# Tuning a minibinder against the quinol monooxygenase YgiN

The target is YgiN from Pseudonocardia, possibly just one domain of it: MTTTQTPTTELIVFLPVKPEAREEFRAKLAAIAGHIVQEPAFVSASVHEDLHDPDTLVLREAWACSGADLLDQLARPYRAEYEATLSSMLKADRRIVFLTPPLATYEASGSAPQE

The starting binder has 94 residues: MKKKNEVTKEELKKVLLQALEFGKEVREVAKKEKEERDKNPEKGKKLLFELKSMKSQQSQRISIIKQFADRLKDEESEEYKKILDKEEKLLKKL

This is the structural model for those sequences.
């Protein structure tokens, strides 16, 4: 039971991009990211390469909404081109891993305690 | 032990019904695209673009809702997963 807090959804997205689509995919992702950062519920996101397979992008995302509310984002008009071309740019289906709130958080020695 | 606090049973039912409604829309667009692709190539191309976008959205929607249903682990949510499996099969045929 949360008191007055908006639910927070954290997820990790794996995007196994085809080598030949590398530049096109990153451009399309950046384009929708420009819209995503304006969403009222958006909190943060970071884009990473998998060091072992640099064509696989790994996104860490946080949203101030429930997972159910997040489904509305899939139908945003600004995503239409990205979604329509996604399968042609990936070598396998994207994967999304939904995370619970942290079970524990550890900080380096000497840092102020975090809640 | 906060595993299930993000999605309620009421929310799960709501998003399931939305997925079923959207699935019908995807199939309507797919039927229209099939009818137009040879008769009206420009309209067919626009419908194909729309269909590809809608299929991608629906595929992801189904996957996410299944994860939510798995978190709830009750009899009603198991029934929802069976419904979503059927929707996924219909989607893959398009």
């Amino acid at each position: 039971m949360t008191t007055t807090q908006t639910p927070t959804t954290e997820l990790i997205v794996f995007l196994p991009v085809k080598p030949e689509a590398r530049e096109e995919f990153r451009a399309k992702l950046a384009a929708i990211a420009g819209h995503i950062v304006q969403e009222p519920a958006f909190v943060s996101a970071s884009v990473h390469e998998d060091l072992h397979d640099p064509d696989t992008l790994v996104l860490r995302e946080a949203w101030a909404c429930s997972g159910a509310d997040l489904l509305d984002q899939l139908a945003r008009p600004y995503r239409a081109e990205y979604e329509a071309t996604l399968s042609s740019m990936l070598k396998a289906d994207r994967r999304i891993v939904f995370l619970t709130p942290p079970l524990a958080t550890y900080e380096a020695s000497g840092s102020a305690p975090q809640e | 032990m906060k595993k299930k606090n993000e999605v309620t049973k009421e929310e799960l039912k709501k998003v399931l019904l939305q997925a079923l409604e959207f699935g019908k829309e995807v199939r309507e667009v797919a039927k229209k695209e099939k009818e137009e692709r040879d008769k009206n190539p420009e309209k067919g191309k626009k419908l194909l673009f729309e269909l590809k976008s809608m299929k991608s959205q629906q595929s992801q929607r189904i996957s996410i809702i299944k994860q939510f249903a798995d978190r709830l682990k009750d009899e009603e949510s198991e029934e929802y997963k069976k419904i979503l499996d059927k929707e996924e099969k219909l989607l893959k045929k398009l």

The site spans a helical stretch of the target, from about Gly67 to Ala84, and a neighbouring strand carrying Ile96 and Phe98. It mixes hydrophobic side chains such as Leu71 and Leu74 with the charged Asp69, Glu83 and Arg94. The binder lays its second helix across this surface, with its first helix alongside.

All structures and binding effects here are computed predictions, and none was measured. Each round makes one swap in the working design, meaning the best so far, and is compared with it.

## 1. Glu6 to Asp

Swapping binder Glu6 for Asp leaves the modelled interaction about the same. The acidic side chain gets shorter, but neither version of this loop residue holds a lasting contact with the target. Glu6 stays.

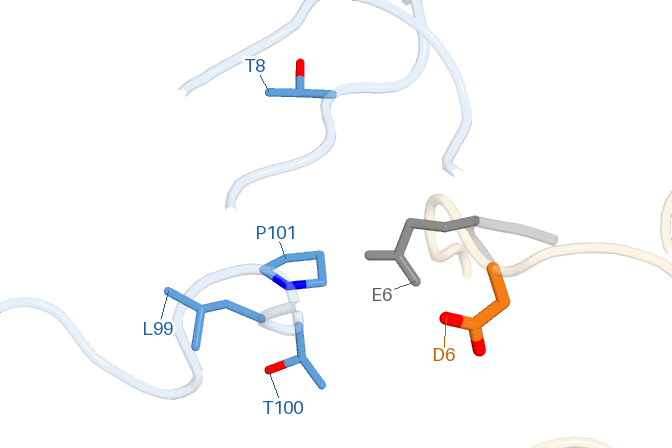
Glu6 to Asp near target Thr8, Thr100 and Pro101, with the old side chain gray, the new one orange and target residues blue. Throughout, dashed lines are the polar contacts of just the one model drawn; the discussion ignores those that don't recur across predictions.

## 2. Ile65 to Glu

Changing binder Ile65 to Glu makes no real difference to predicted binding. Both lie against target Leu71, Glu presumably using its methylene groups. Binder Phe68 also loses contact with target Ala68, at no apparent cost. Ile65 stays.

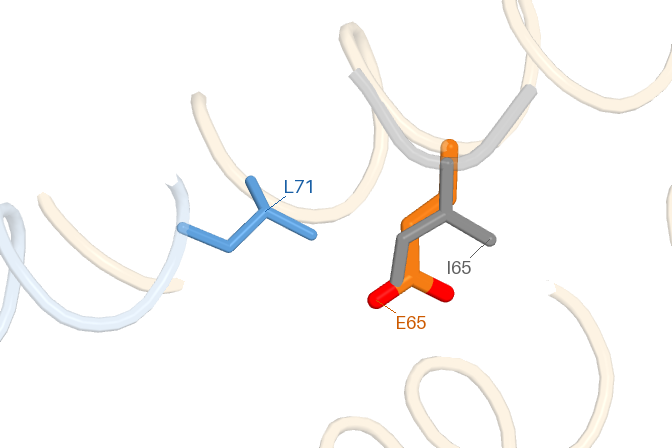
Ile65 to Glu beside target Leu71.

## 3. Phe68 to Asn

With binder Phe68 swapped for Asn, the modelled interaction gets weaker. The ring rests against target Gly67, Ala68 and Phe98, whereas the small, polar Asn only grazes Gly67. Binder Arg61 settles against target Leu71, but that apparently cannot make up for the lost hydrophobic cover. Phe68 stays.

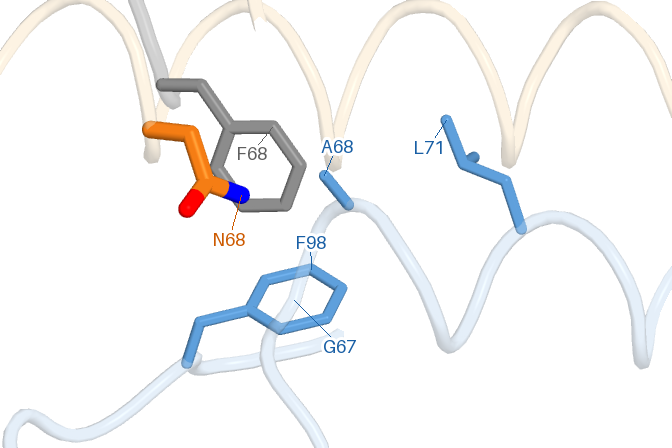
Phe68 to Asn among target Gly67, Ala68, Leu71 and Phe98.

## 4. Arg61 to Phe

Replacing binder Arg61 with Phe gives a comparable predicted binder. Arg just brushes target Leu71, Leu74 and Ala75, while Phe sits firmly against Leu71 and Ala75. Meanwhile binder Gln57 loses target Leu74, and binder Phe68 loses target Ala68. Gains and losses may cancel, and Arg61 stays.

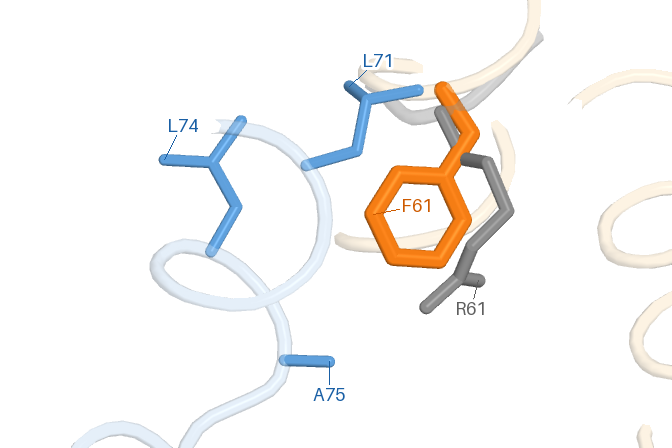
Arg61 to Phe facing target Leu71, Leu74 and Ala75.

## 5. Lys2 to Phe

Binder Lys2 to Phe leaves predicted binding essentially unchanged. Neither residue engages the target from this terminal loop, so the added ring has no partner there. The swap is dropped.

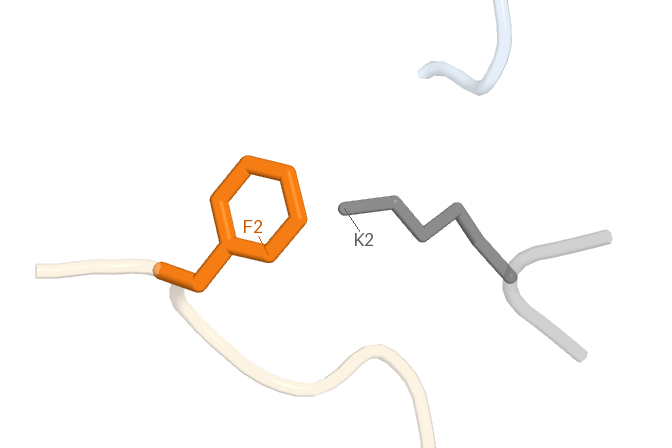
Lys2 to Phe, with the old binder overlaid on the new pose and no target residue close enough to draw.

## 6. Lys52 to Arg

When binder Lys52 becomes Arg, the modelled interaction holds level. Both long, basic side chains lean on target Ala84, whose methyl group offers nothing to their charge. Binder Phe68 again lets go of target Ala68. Lys52 stays.

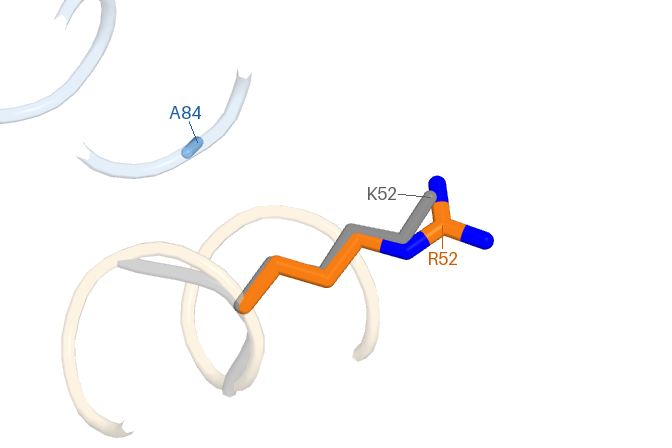
Lys52 to Arg beside target Ala84.

## 7. Lys14 to Arg

Swapping binder Lys14 for Arg makes a better predicted binder. Lys, on the first helix, has no persistent partner on the target, but Arg forms a salt bridge with target Asp69. Its longer reach and broad guanidinium group probably suit that carboxylate, and it may also ease the repulsion between Asp69 and binder Glu11.

Binder Phe68 loses target Ala68 here too, so that contact looks dispensable. Arg14 joins the working design.

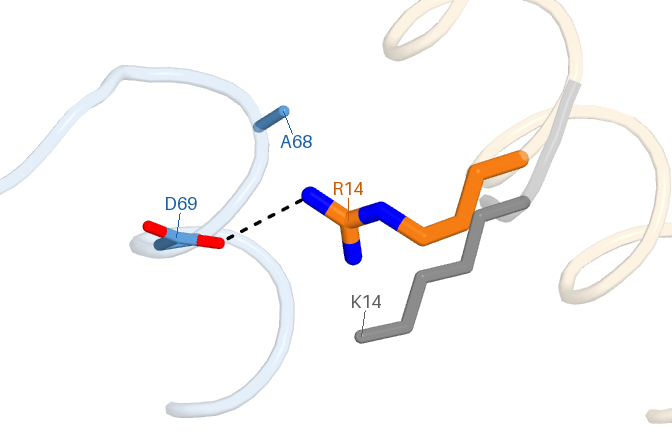
Lys14 to Arg near target Ala68 and Asp69.

## 8. Ile64 to Phe

The modelled interaction gets weaker when binder Ile64 becomes Phe. Ile nestles against target Leu71 and Phe98, and Phe keeps both while also reaching Ile96. The contacts alone do not explain the decline, though a rigid ring may be too bulky for this spot. Ile64 stays.

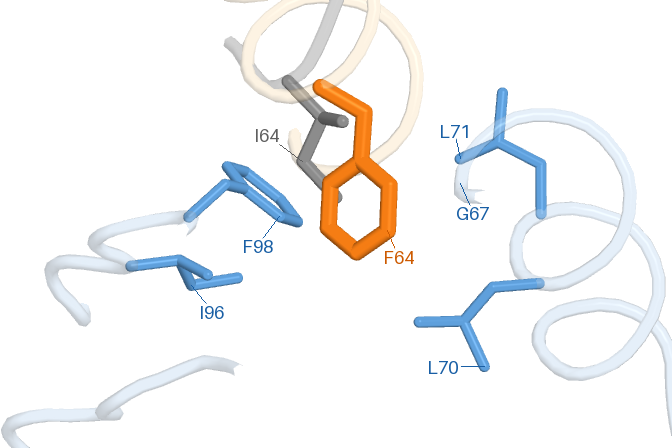
Ile64 to Phe among target Leu71, Ile96 and Phe98.

## 9. Gln60 to Ala

Binder Gln60 to Ala makes the modelled interaction stronger. Gln touches target Leu74, Arg94 and Ile96 and hydrogen bonds to Arg94, while Ala retains only Leu74. Elsewhere, binder Ile64 gains target Ile96, and binder Ser53 loses its snug fit against target Ala80.

Plausibly, the smaller side chain lets the helix seat better against the strand and avoids the cost of partly burying an amide. Ala also favors helices. Ala60 joins Arg14 in the working design.

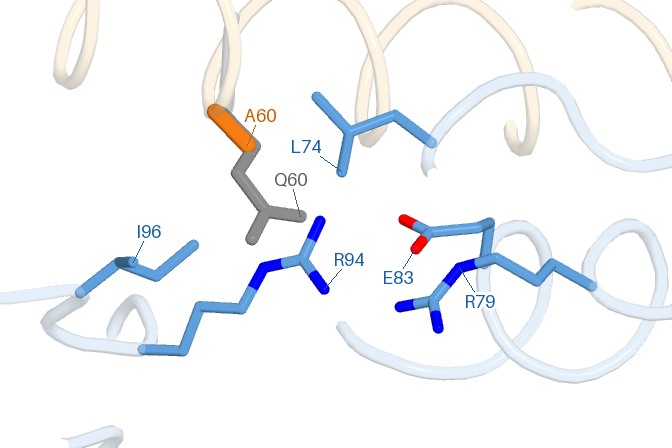
Gln60 to Ala facing target Leu74, Glu83, Arg94 and Ile96.

## 10. Asp70 to Ser

Turning binder Asp70 into Ser has little effect on predicted binding. Although on the second helix, neither residue meets the target. Farther off, binder Phe49 picks up target Ala80, and binder Asn5 loses a contact it has acquired with target Pro7. Asp70 stays.

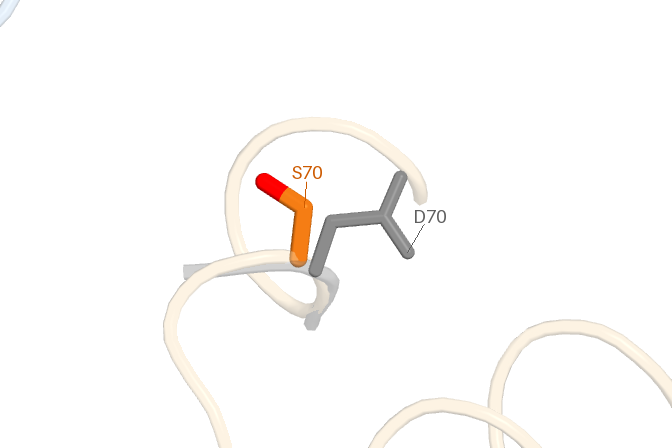
Asp70 to Ser, with no target residue near enough to show.

## 11. Phe68 to Met

With Met replacing binder Phe68, the design is a poorer predicted binder. Met touches the same target residues, Gly67 and Phe98, while binder Asn5 loses target Thr8. Since both polar Asn and hydrophobic Met fall short here, the likely requirement is a flat, rigid ring, which can lie close over a glycine and meet another aromatic. Phe68 stays.

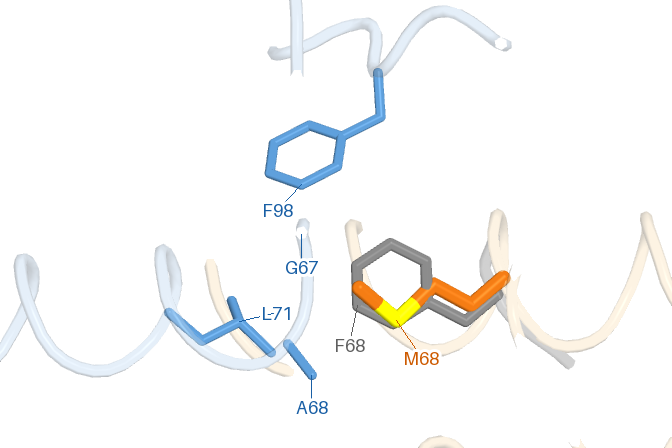
Phe68 to Met among target Gly67, Ala68, Leu71 and Phe98.

## 12. Lys73 to Gly

Binder Lys73 to Gly leaves the modelled interaction much as it was. This loop position does not engage the target with or without its side chain. Lys73 stays.

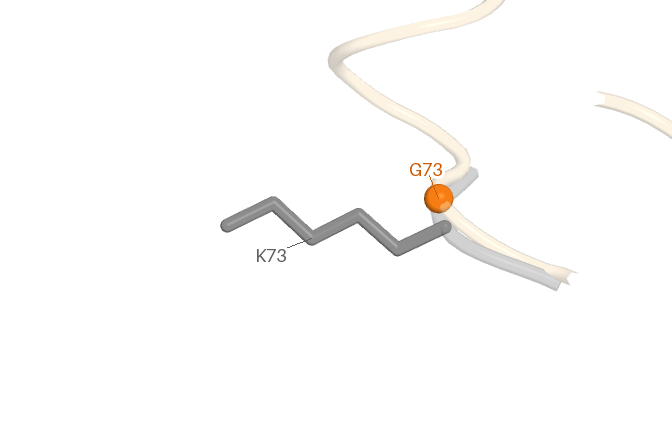
Lys73 to Gly, with no target residue within drawing range.

## 13. Lys3 to Asn

Swapping binder Lys3 for Asn gives an equivalent predicted binder. Neither holds on to the target. Nearby, binder Lys4 gains target Gln5 and binder Asn5 loses target Thr8, which suggests that the Thr8 contact is not what decided round 11. Lys3 stays.

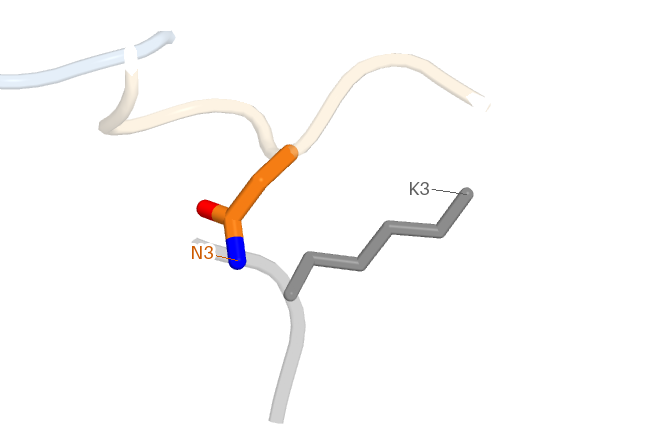
Lys3 to Asn, with the old binder overlaid on the new pose and no target residue close enough to draw.

## 14. Lys2 to Asn

Predicted binding stays level when binder Lys2 becomes Asn. Like Lys and Phe before it, Asn finds no stable partner on the target, so this position seems indifferent to chemistry. Lys2 stays.

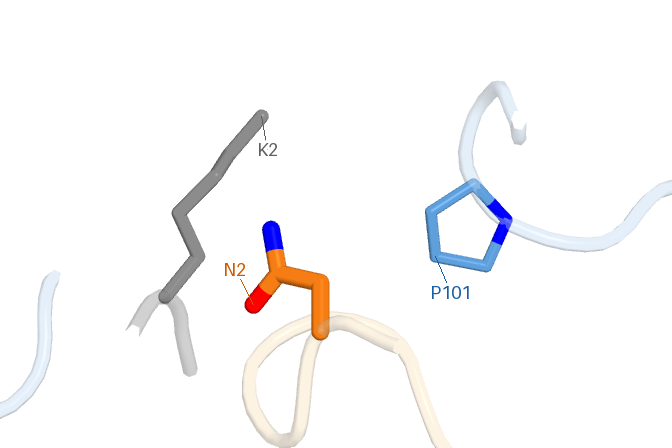
Lys2 to Asn near target Pro101, with the old binder overlaid on the new pose.

## 15. Lys86 to Glu

Changing binder Lys86 to Glu does not noticeably shift the modelled interaction. The charge reverses, but this third-helix position is outside the interface in both versions. Lys86 stays.

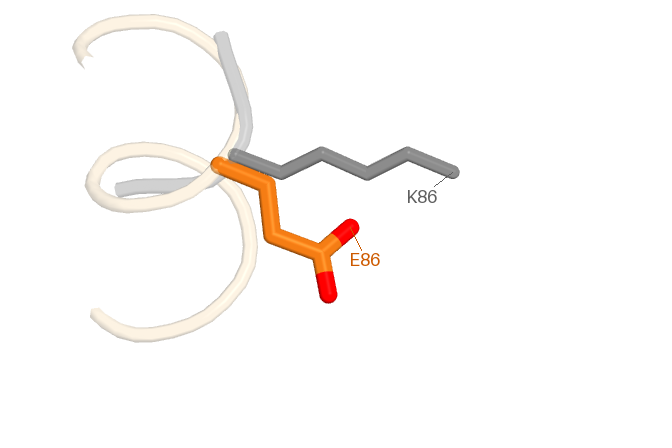
Lys86 to Glu, with no target residue near enough to show.

## 16. Lys3 to Arg

With binder Lys3 swapped for Arg, predicted binding is about the same. Unlike at position 14, Arg finds no acidic partner and, like Lys, keeps no hold on the target. Lys3 stays.

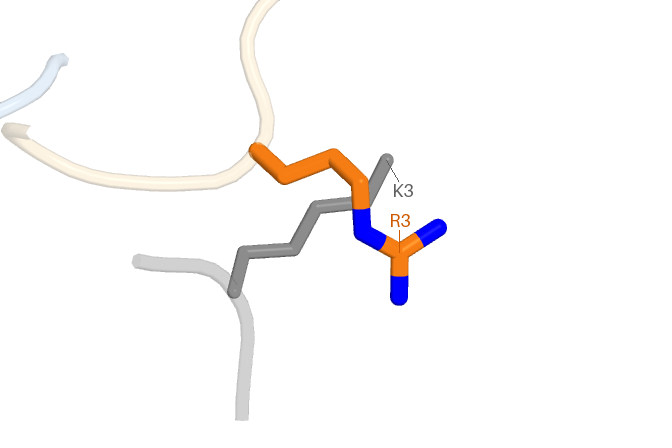
Lys3 to Arg, with the old binder overlaid on the new pose and no target residue close enough to draw.

## What this target wants from a binder

The best design overall carries Lys14 to Arg and Gln60 to Ala: MKKKNEVTKEELKRVLLQALEFGKEVREVAKKEKEERDKNPEKGKKLLFELKSMKSQQSARISIIKQFADRLKDEESEEYKKILDKEEKLLKKL

It is a far better predicted binder than the start, and its interface is modelled with confidence.

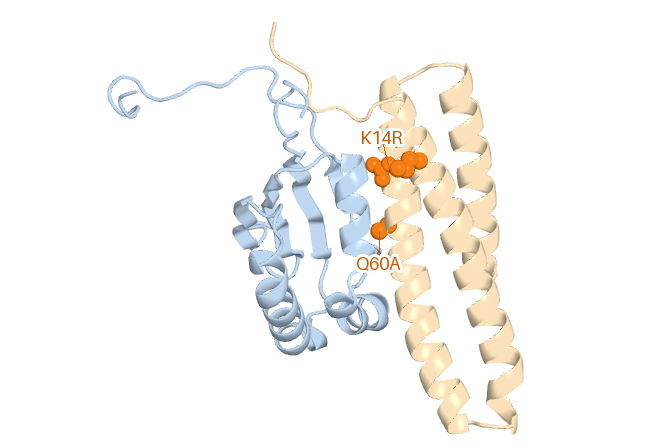
The whole final complex, with the target pale blue, the binder pale orange and the changed side chains, Arg14 and Ala60, as orange spheres.

The predictions favor a closely fitted hydrophobic face on the binder's second helix. That means an aromatic ring at 68 over target Gly67 and Phe98, a medium-sized aliphatic residue at 64 against target Leu71, Ile96 and Phe98, and a small one at 60 beside target Leu74. On the first helix, they favor Arg at 14, paired with target Asp69.

Other contacts surround this core, though no swap tests them. Binder Glu11 hydrogen bonds to target Ser66, binder Ser56 to target Glu83 and Arg94, and binder Ser53 and Gln67 to the target's backbone. Binder Val15 covers target Ala68 and Leu71, and binder Phe49 lies over target Glu81 and Ala84.

The models argue against Asn or Met at binder position 68, Phe at 64 and Gln at 60. Positions 52, 61 and 65 tolerate the alternatives tried, and swaps away from the interface bring no predicted gain. At this site, the fit of a side chain appears to matter more than how many neighbours it touches.